# Minibinder variants against a Burkholderiaceae Fis family transcriptional regulator

The target was a Fis family transcriptional regulator from Burkholderiaceae.

Target sequence: MARTRNTKRPRSKAELLPLPASLVRDISLENHLTLSTMRAGHGTAETMIALLRVLYLAYFVVEPELSAADHALFLEVEAALQQCIEAAGKGEAWQVSDDALDAVQRMLLRSDAIVGSVPKYRYLDAWDKLNRFAQSPNLSPIPGSKLQEVWA

Starting binder, the initial template: MSKNISKEDVLGVSFFIKMLAGMSKEAKEVAKEIIMENIKGFNKKERKQIKKLLKKAKKLMKKAGGQEDYIEVLDDIEDFIEELDDLDD

All structures and effects of sequence changes were computed predictions, not measurements.

## S6F

S6F replaced a binder loop serine that rested against the target's Glu46. The predicted grip stayed about the same, and the swap was not kept. Phe6 found no lasting contact, although binder Leu11 picked up target Arg53. Without a partner, the ring probably had little to add.

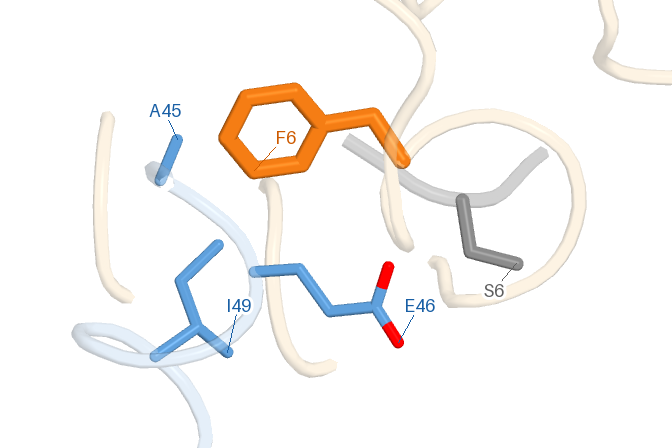
S6F near target Ala45, Glu46 and Ile49, with the old side chain gray, the new one orange and target residues blue. Throughout, dashed lines are the polar contacts of just the one model drawn; a bond that most other predictions lack is treated as absent in the text.

## K56N

Lys56, in binder helix 3, hydrogen-bonded to the backbone of target Gln135 and lay against Pro137. Applying K56N yielded a looser predicted binder than the template. The design could not be placed reliably, but asparagine may have been too short to reach that backbone.

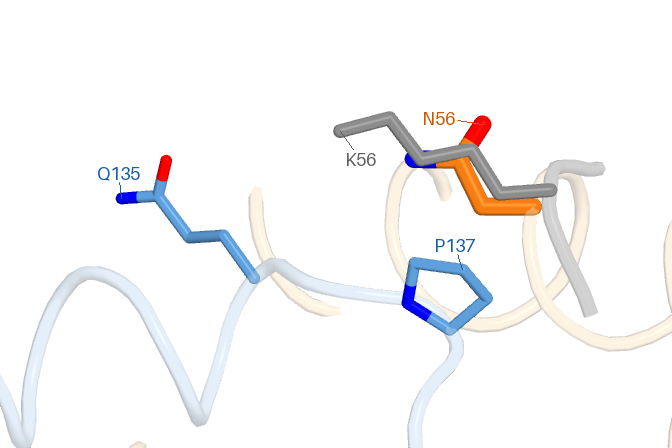
K56N beside target Gln135 and Pro137.

## K18I

Lys18, in binder helix 1, hydrogen-bonded to the target backbone at Phe133, Ser136 and Asn138 and pressed against Phe133, Ala134 and Leu139. With K18I, the design was predicted to rank far below the template. No dependable binding mode emerged. Lysine's ammonium group probably capped the carbonyls exposed where a target helix ends, which isoleucine cannot do.

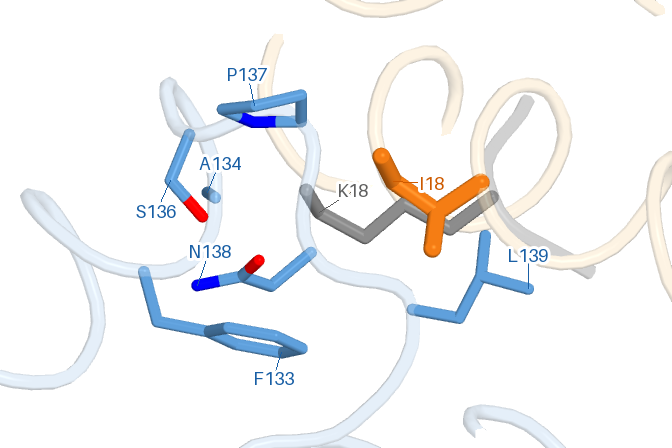
K18I laid onto the template's pose, with target residues Phe133 to Leu139.

## K18L

K18L put leucine in place of the same binder lysine, with its hydrogen bonds to the target backbone. Modelled binding was far weaker than the template's, and the placement was again uncertain. Leucine suits helices better than isoleucine does, so the shared problem was probably the missing charged donor.

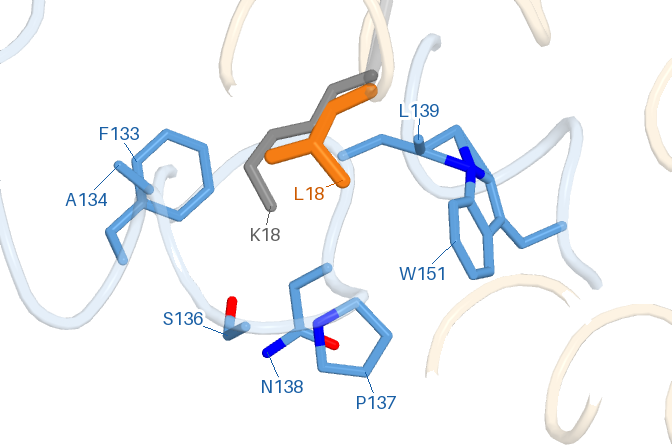
K18L laid onto the template's pose, with target residues Phe133 to Leu139 and Trp151.

## L53T

Leu53, in binder helix 3, only grazed the target from Ala134 to Pro137. The prediction for L53T suggested far poorer binding and gave no trustworthy arrangement of the complex. Such light contacts did not explain so large a loss. Leucine may have supported the binder's own fold, which a smaller, polar, β-branched threonine could disturb.

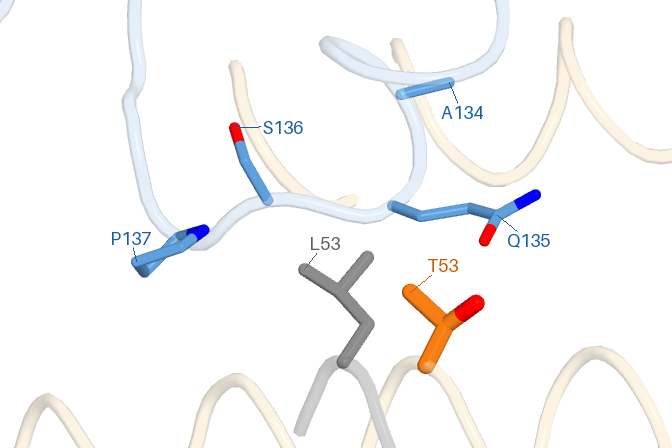
L53T near target Ala134, Gln135, Ser136 and Pro137.

## F15Y

F15Y added a hydroxyl to a ring in binder helix 1 that sat among target Leu52, Arg53, Tyr56, Leu130, Phe133 and Ala134. The expected grip loosened. The new contacts could not be assigned with confidence, but this largely nonpolar pocket may have offered the hydroxyl neither room nor a partner.

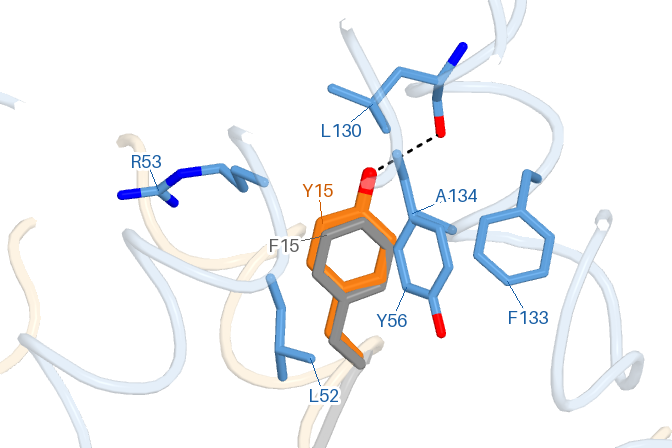
F15Y among target Leu52, Arg53, Tyr56, Leu130 and Phe133.

## F15D

F15D exchanged the same pocket-filling binder ring for aspartate. It yielded a looser computed binder than the template, with no well-defined position on the target. Even with target Arg53 nearby, a short carboxylate was probably costly to bury among hydrophobic side chains.

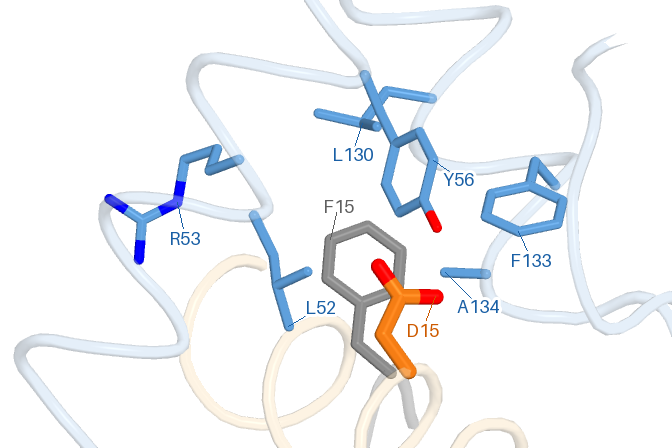
F15D laid onto the template's pose, among target Arg53, Tyr56, Leu130 and Phe133.

## F15L

F15L replaced binder Phe15 with leucine in that pocket between target helices. The design was predicted to rank above the template and became the new one.

Leu15 lay against target Tyr56, Leu130 and Phe133, while binder Ser24 gained backbone and side-chain hydrogen bonds to target Glu86. Binder Asp9 lost its salt bridge to target Arg53, and binder Leu11 left target Ala134. A smaller side chain that remained nonpolar may have let the binder settle more favorably.

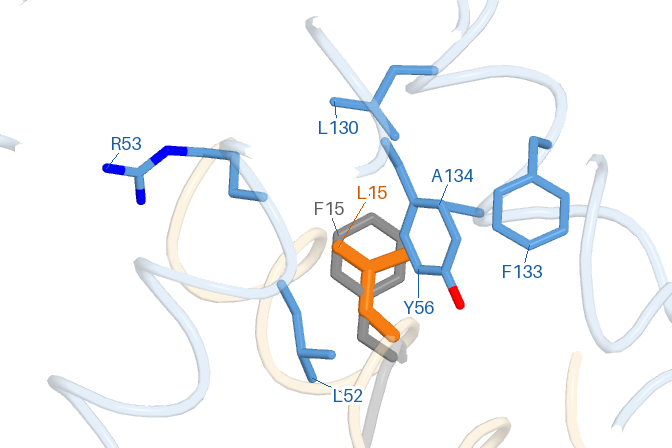
F15L among target Arg53, Tyr56, Leu130 and Phe133.

## A21G

Ala21, in binder helix 1, touched target Leu139. For the A21G design, predicted binding was weaker than the template's. Gly21 merely brushed target Leu139, Val150 and Trp151, and binder Ile34 and Met61 lost their contacts with target Ala45 and Leu139, respectively. Removing the methyl group likely cost both packing and helix stability.

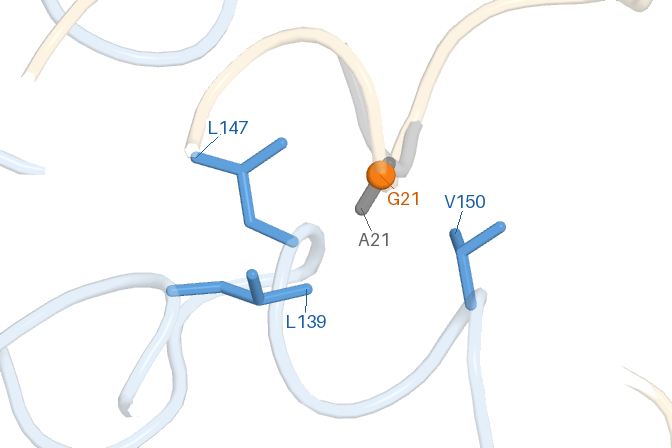
A21G near target Leu139, Leu147 and Val150.

## E8L

Glu8, in a binder loop, made only marginal contact with target Trp127. Modelling E8L suggested far better binding, and the swap was carried forward.

Leu8 settled against target Glu46 and Ile49. Leucine probably suited this spot because it covered nonpolar surface without bringing a like charge toward Glu46. Binder Lys18 added a hydrogen bond to the backbone of target Ala134, and binder Gln67 reached target Trp151. Binder Leu15 traded target Leu130 for Arg53, while binder Phe16 left target Ile85.

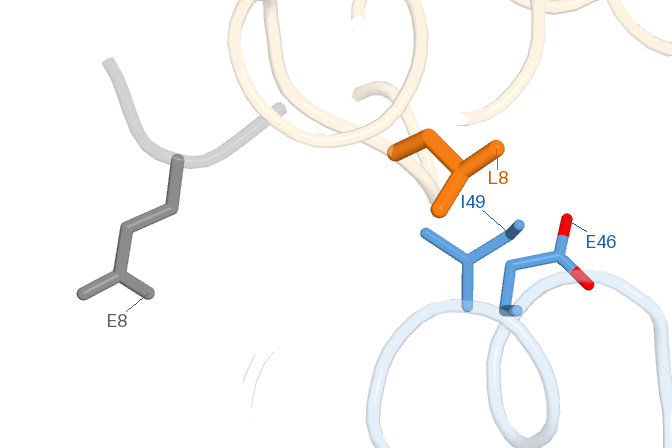
E8L by target Glu46 and Ile49, with the old binder laid onto the new pose.

## L11T

L11T altered a leucine in binder helix 1 that leaned on target Arg53, Trp127 and Leu130. The computed grip was about the same, and the template was retained. Thr11 hydrogen-bonded to target Asn131, and binder Leu15 regained target Leu130. These gains plausibly offset the lost packing.

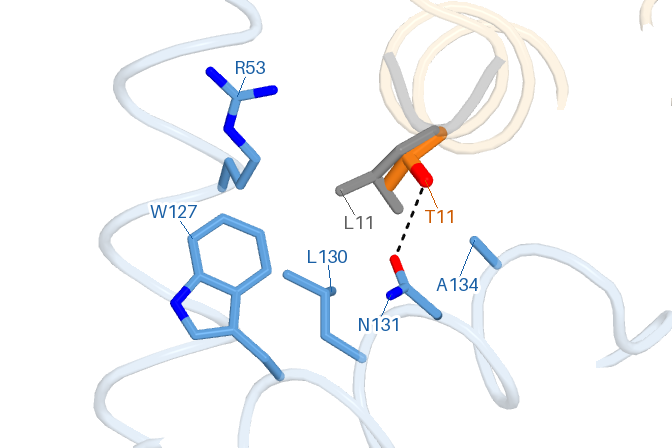
L11T near target Arg53, Trp127, Leu130 and Asn131.

## L11P

L11P removed the same binder leucine from beside target Arg53, Trp127 and Leu130. It yielded a looser predicted binder than the template. Pro11 only skimmed target Asn131 and Ala134, and binder Gln67 lost target Trp151. Proline apparently supplied neither leucine's packing nor threonine's hydrogen bond, and may also have strained the helix.

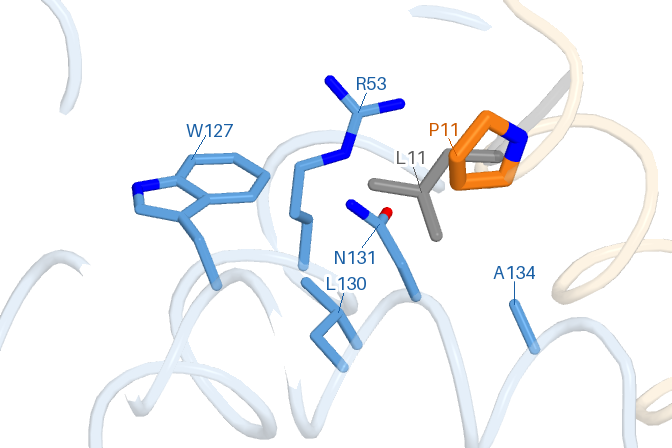
L11P near target Arg53, Trp127, Leu130, Asn131 and Ala134.

## L60E

Leu60, in binder helix 3, rested on target Pro137. With L60E, predicted binding ranked above the template's, and this design took its place. Glu60 still rested on Pro137, so the contacts did not explain the gain. Glutamate may have kept the packing through its methylenes while turning its charge toward water.

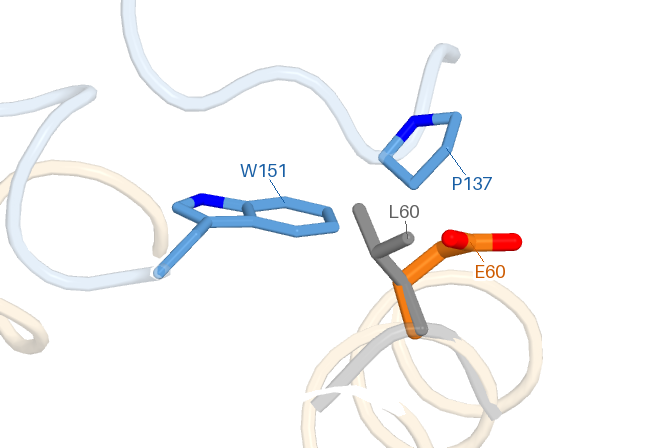
L60E beside target Pro137 and Trp151.

## I5Q

Ile5, in a binder loop, had no persistent contact with the target. Expected binding of the I5Q design was on par with the template's, and the swap was not adopted. Gln5 brushed target Thr44, and binder Leu15 lost a contact with target Ile49. The position seemed too peripheral to matter much.

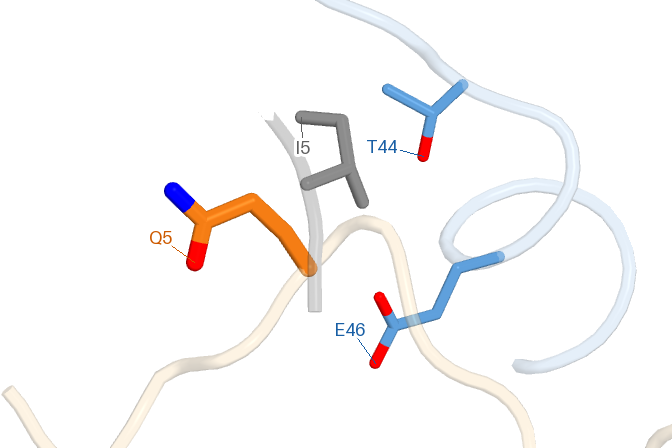
I5Q near target Thr44 and Glu46.

## S14D

Ser14, in binder helix 1, sat against target Ala134. The calculation for S14D suggested far poorer binding. Asp14 still touched Ala134, and binder Gln49 gained target Gln135, so lost contacts were not the explanation. A carboxylate may have been hard to desolvate and unwelcome near the carbonyls at the end of that target helix.

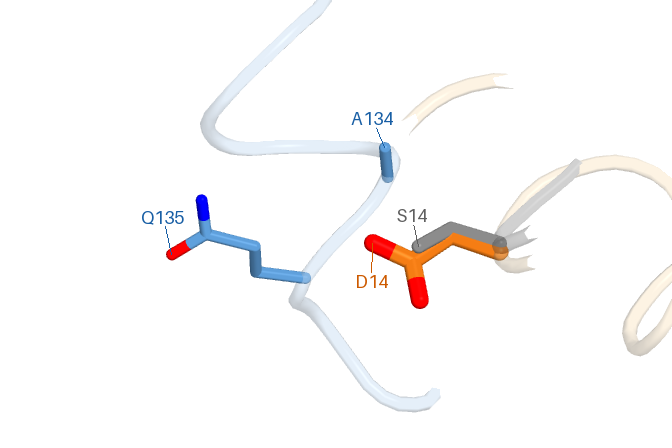
S14D beside target Ala134 and Gln135.

## A21Y

A21Y enlarged the binder alanine that touched target Leu139. The modelled grip remained much as it was, and the template stood. Tyr21 reached both Leu139 and Leu147 of the target. The site evidently had room for a ring, but a methyl group seemed sufficient.

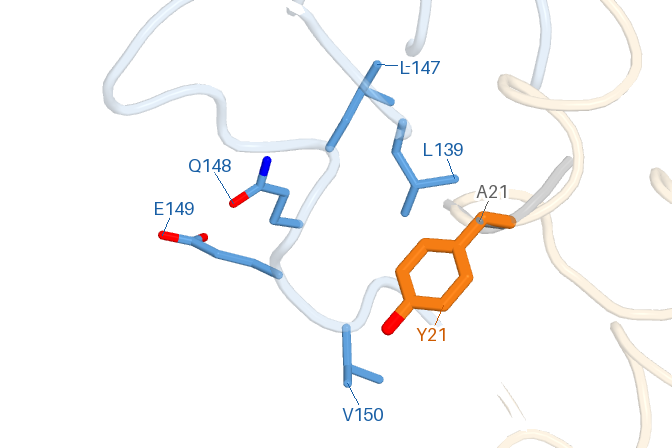
A21Y near target Leu139 and Leu147 to Val150.

## I5L

I5L replaced binder Ile5, which lacked a regular target partner, with its isomer. It yielded a predicted binder equivalent to the template and was left out. Leu5 likewise formed no lasting contact, consistent with a position outside the interface.

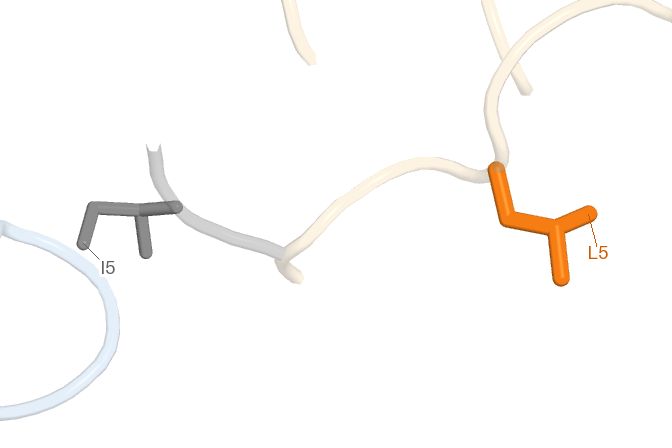
I5L with the old binder laid onto the new pose and no target residue close enough to draw.

## M61L

Met61, in binder helix 3, lay against target Leu139 and Trp151. With M61L, the design was predicted to rank alongside the template, which was retained. Leu61 kept only Trp151. Binder Ala27 gained target Glu86, and binder Leu15 lost target Ile49. Either nonpolar side chain appeared adequate against the tryptophan.

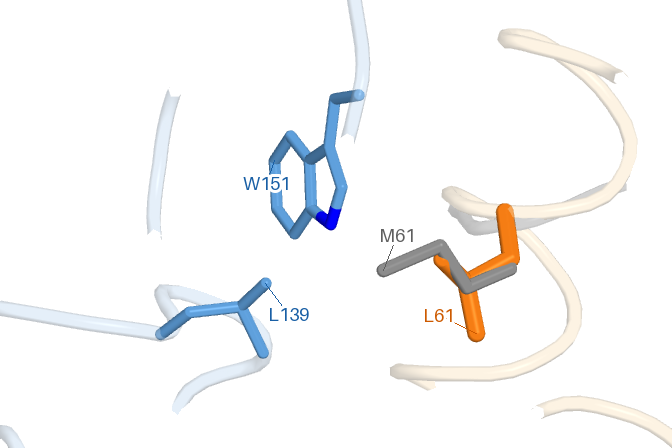
M61L beside target Leu139 and Trp151.

## E8L, F15L and L60E together

The best design carried E8L, F15L and L60E. It had a confidently modelled interface and was predicted to bind far better than the start.

Final sequence: MSKNISKLDVLGVSLFIKMLAGMSKEAKEVAKEIIMENIKGFNKKERKQIKKLLKKAKKEMKKAGGQEDYIEVLDDIEDFIEELDDLDD

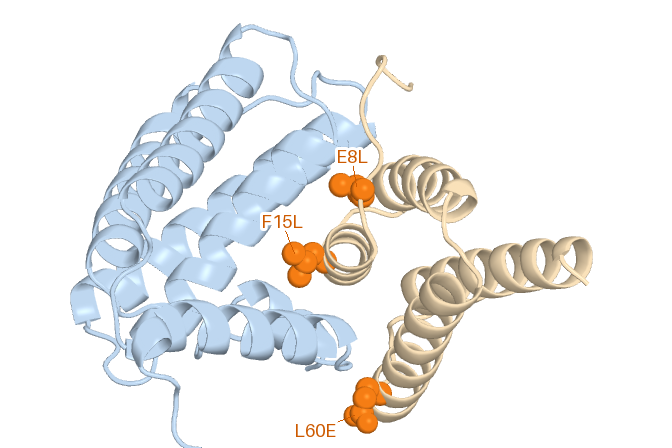
The final complex, with the target pale blue, the binder pale orange and side chains that differ from the start as orange spheres.

## What the predictions favored

The predictions favored lysine at binder position 18, donating hydrogen bonds to the target backbone at Phe133, Ala134, Ser136 and Asn138. Nearby, they preferred a small, neutral Ser14, a Lys56 long enough to reach the backbone of target Gln135, and Leu53, perhaps for the binder's own fold. Glutamate was preferred over leucine at binder position 60, beside target Pro137.

Leucine was favored at binder position 15, in the pocket lined by target Tyr56 and Phe133, and at position 8, against target Glu46 and Ile49. Binder position 11 accepted leucine's packing or threonine's hydrogen bond, position 21 alanine or tyrosine, and position 61 methionine or leucine. Positions 5 and 6 were indifferent to the swaps tried. Binder Phe16, Met19 and Ile34 supplied further nonpolar contacts and Ser24 hydrogen-bonded to target Glu86, but none was varied.

In the binder, the predictions argued against aliphatic replacements for Lys18, aspartate at 14 and threonine at 53 most strongly. They also disfavored tyrosine or aspartate at 15, asparagine at 56, proline at 11 and glycine at 21.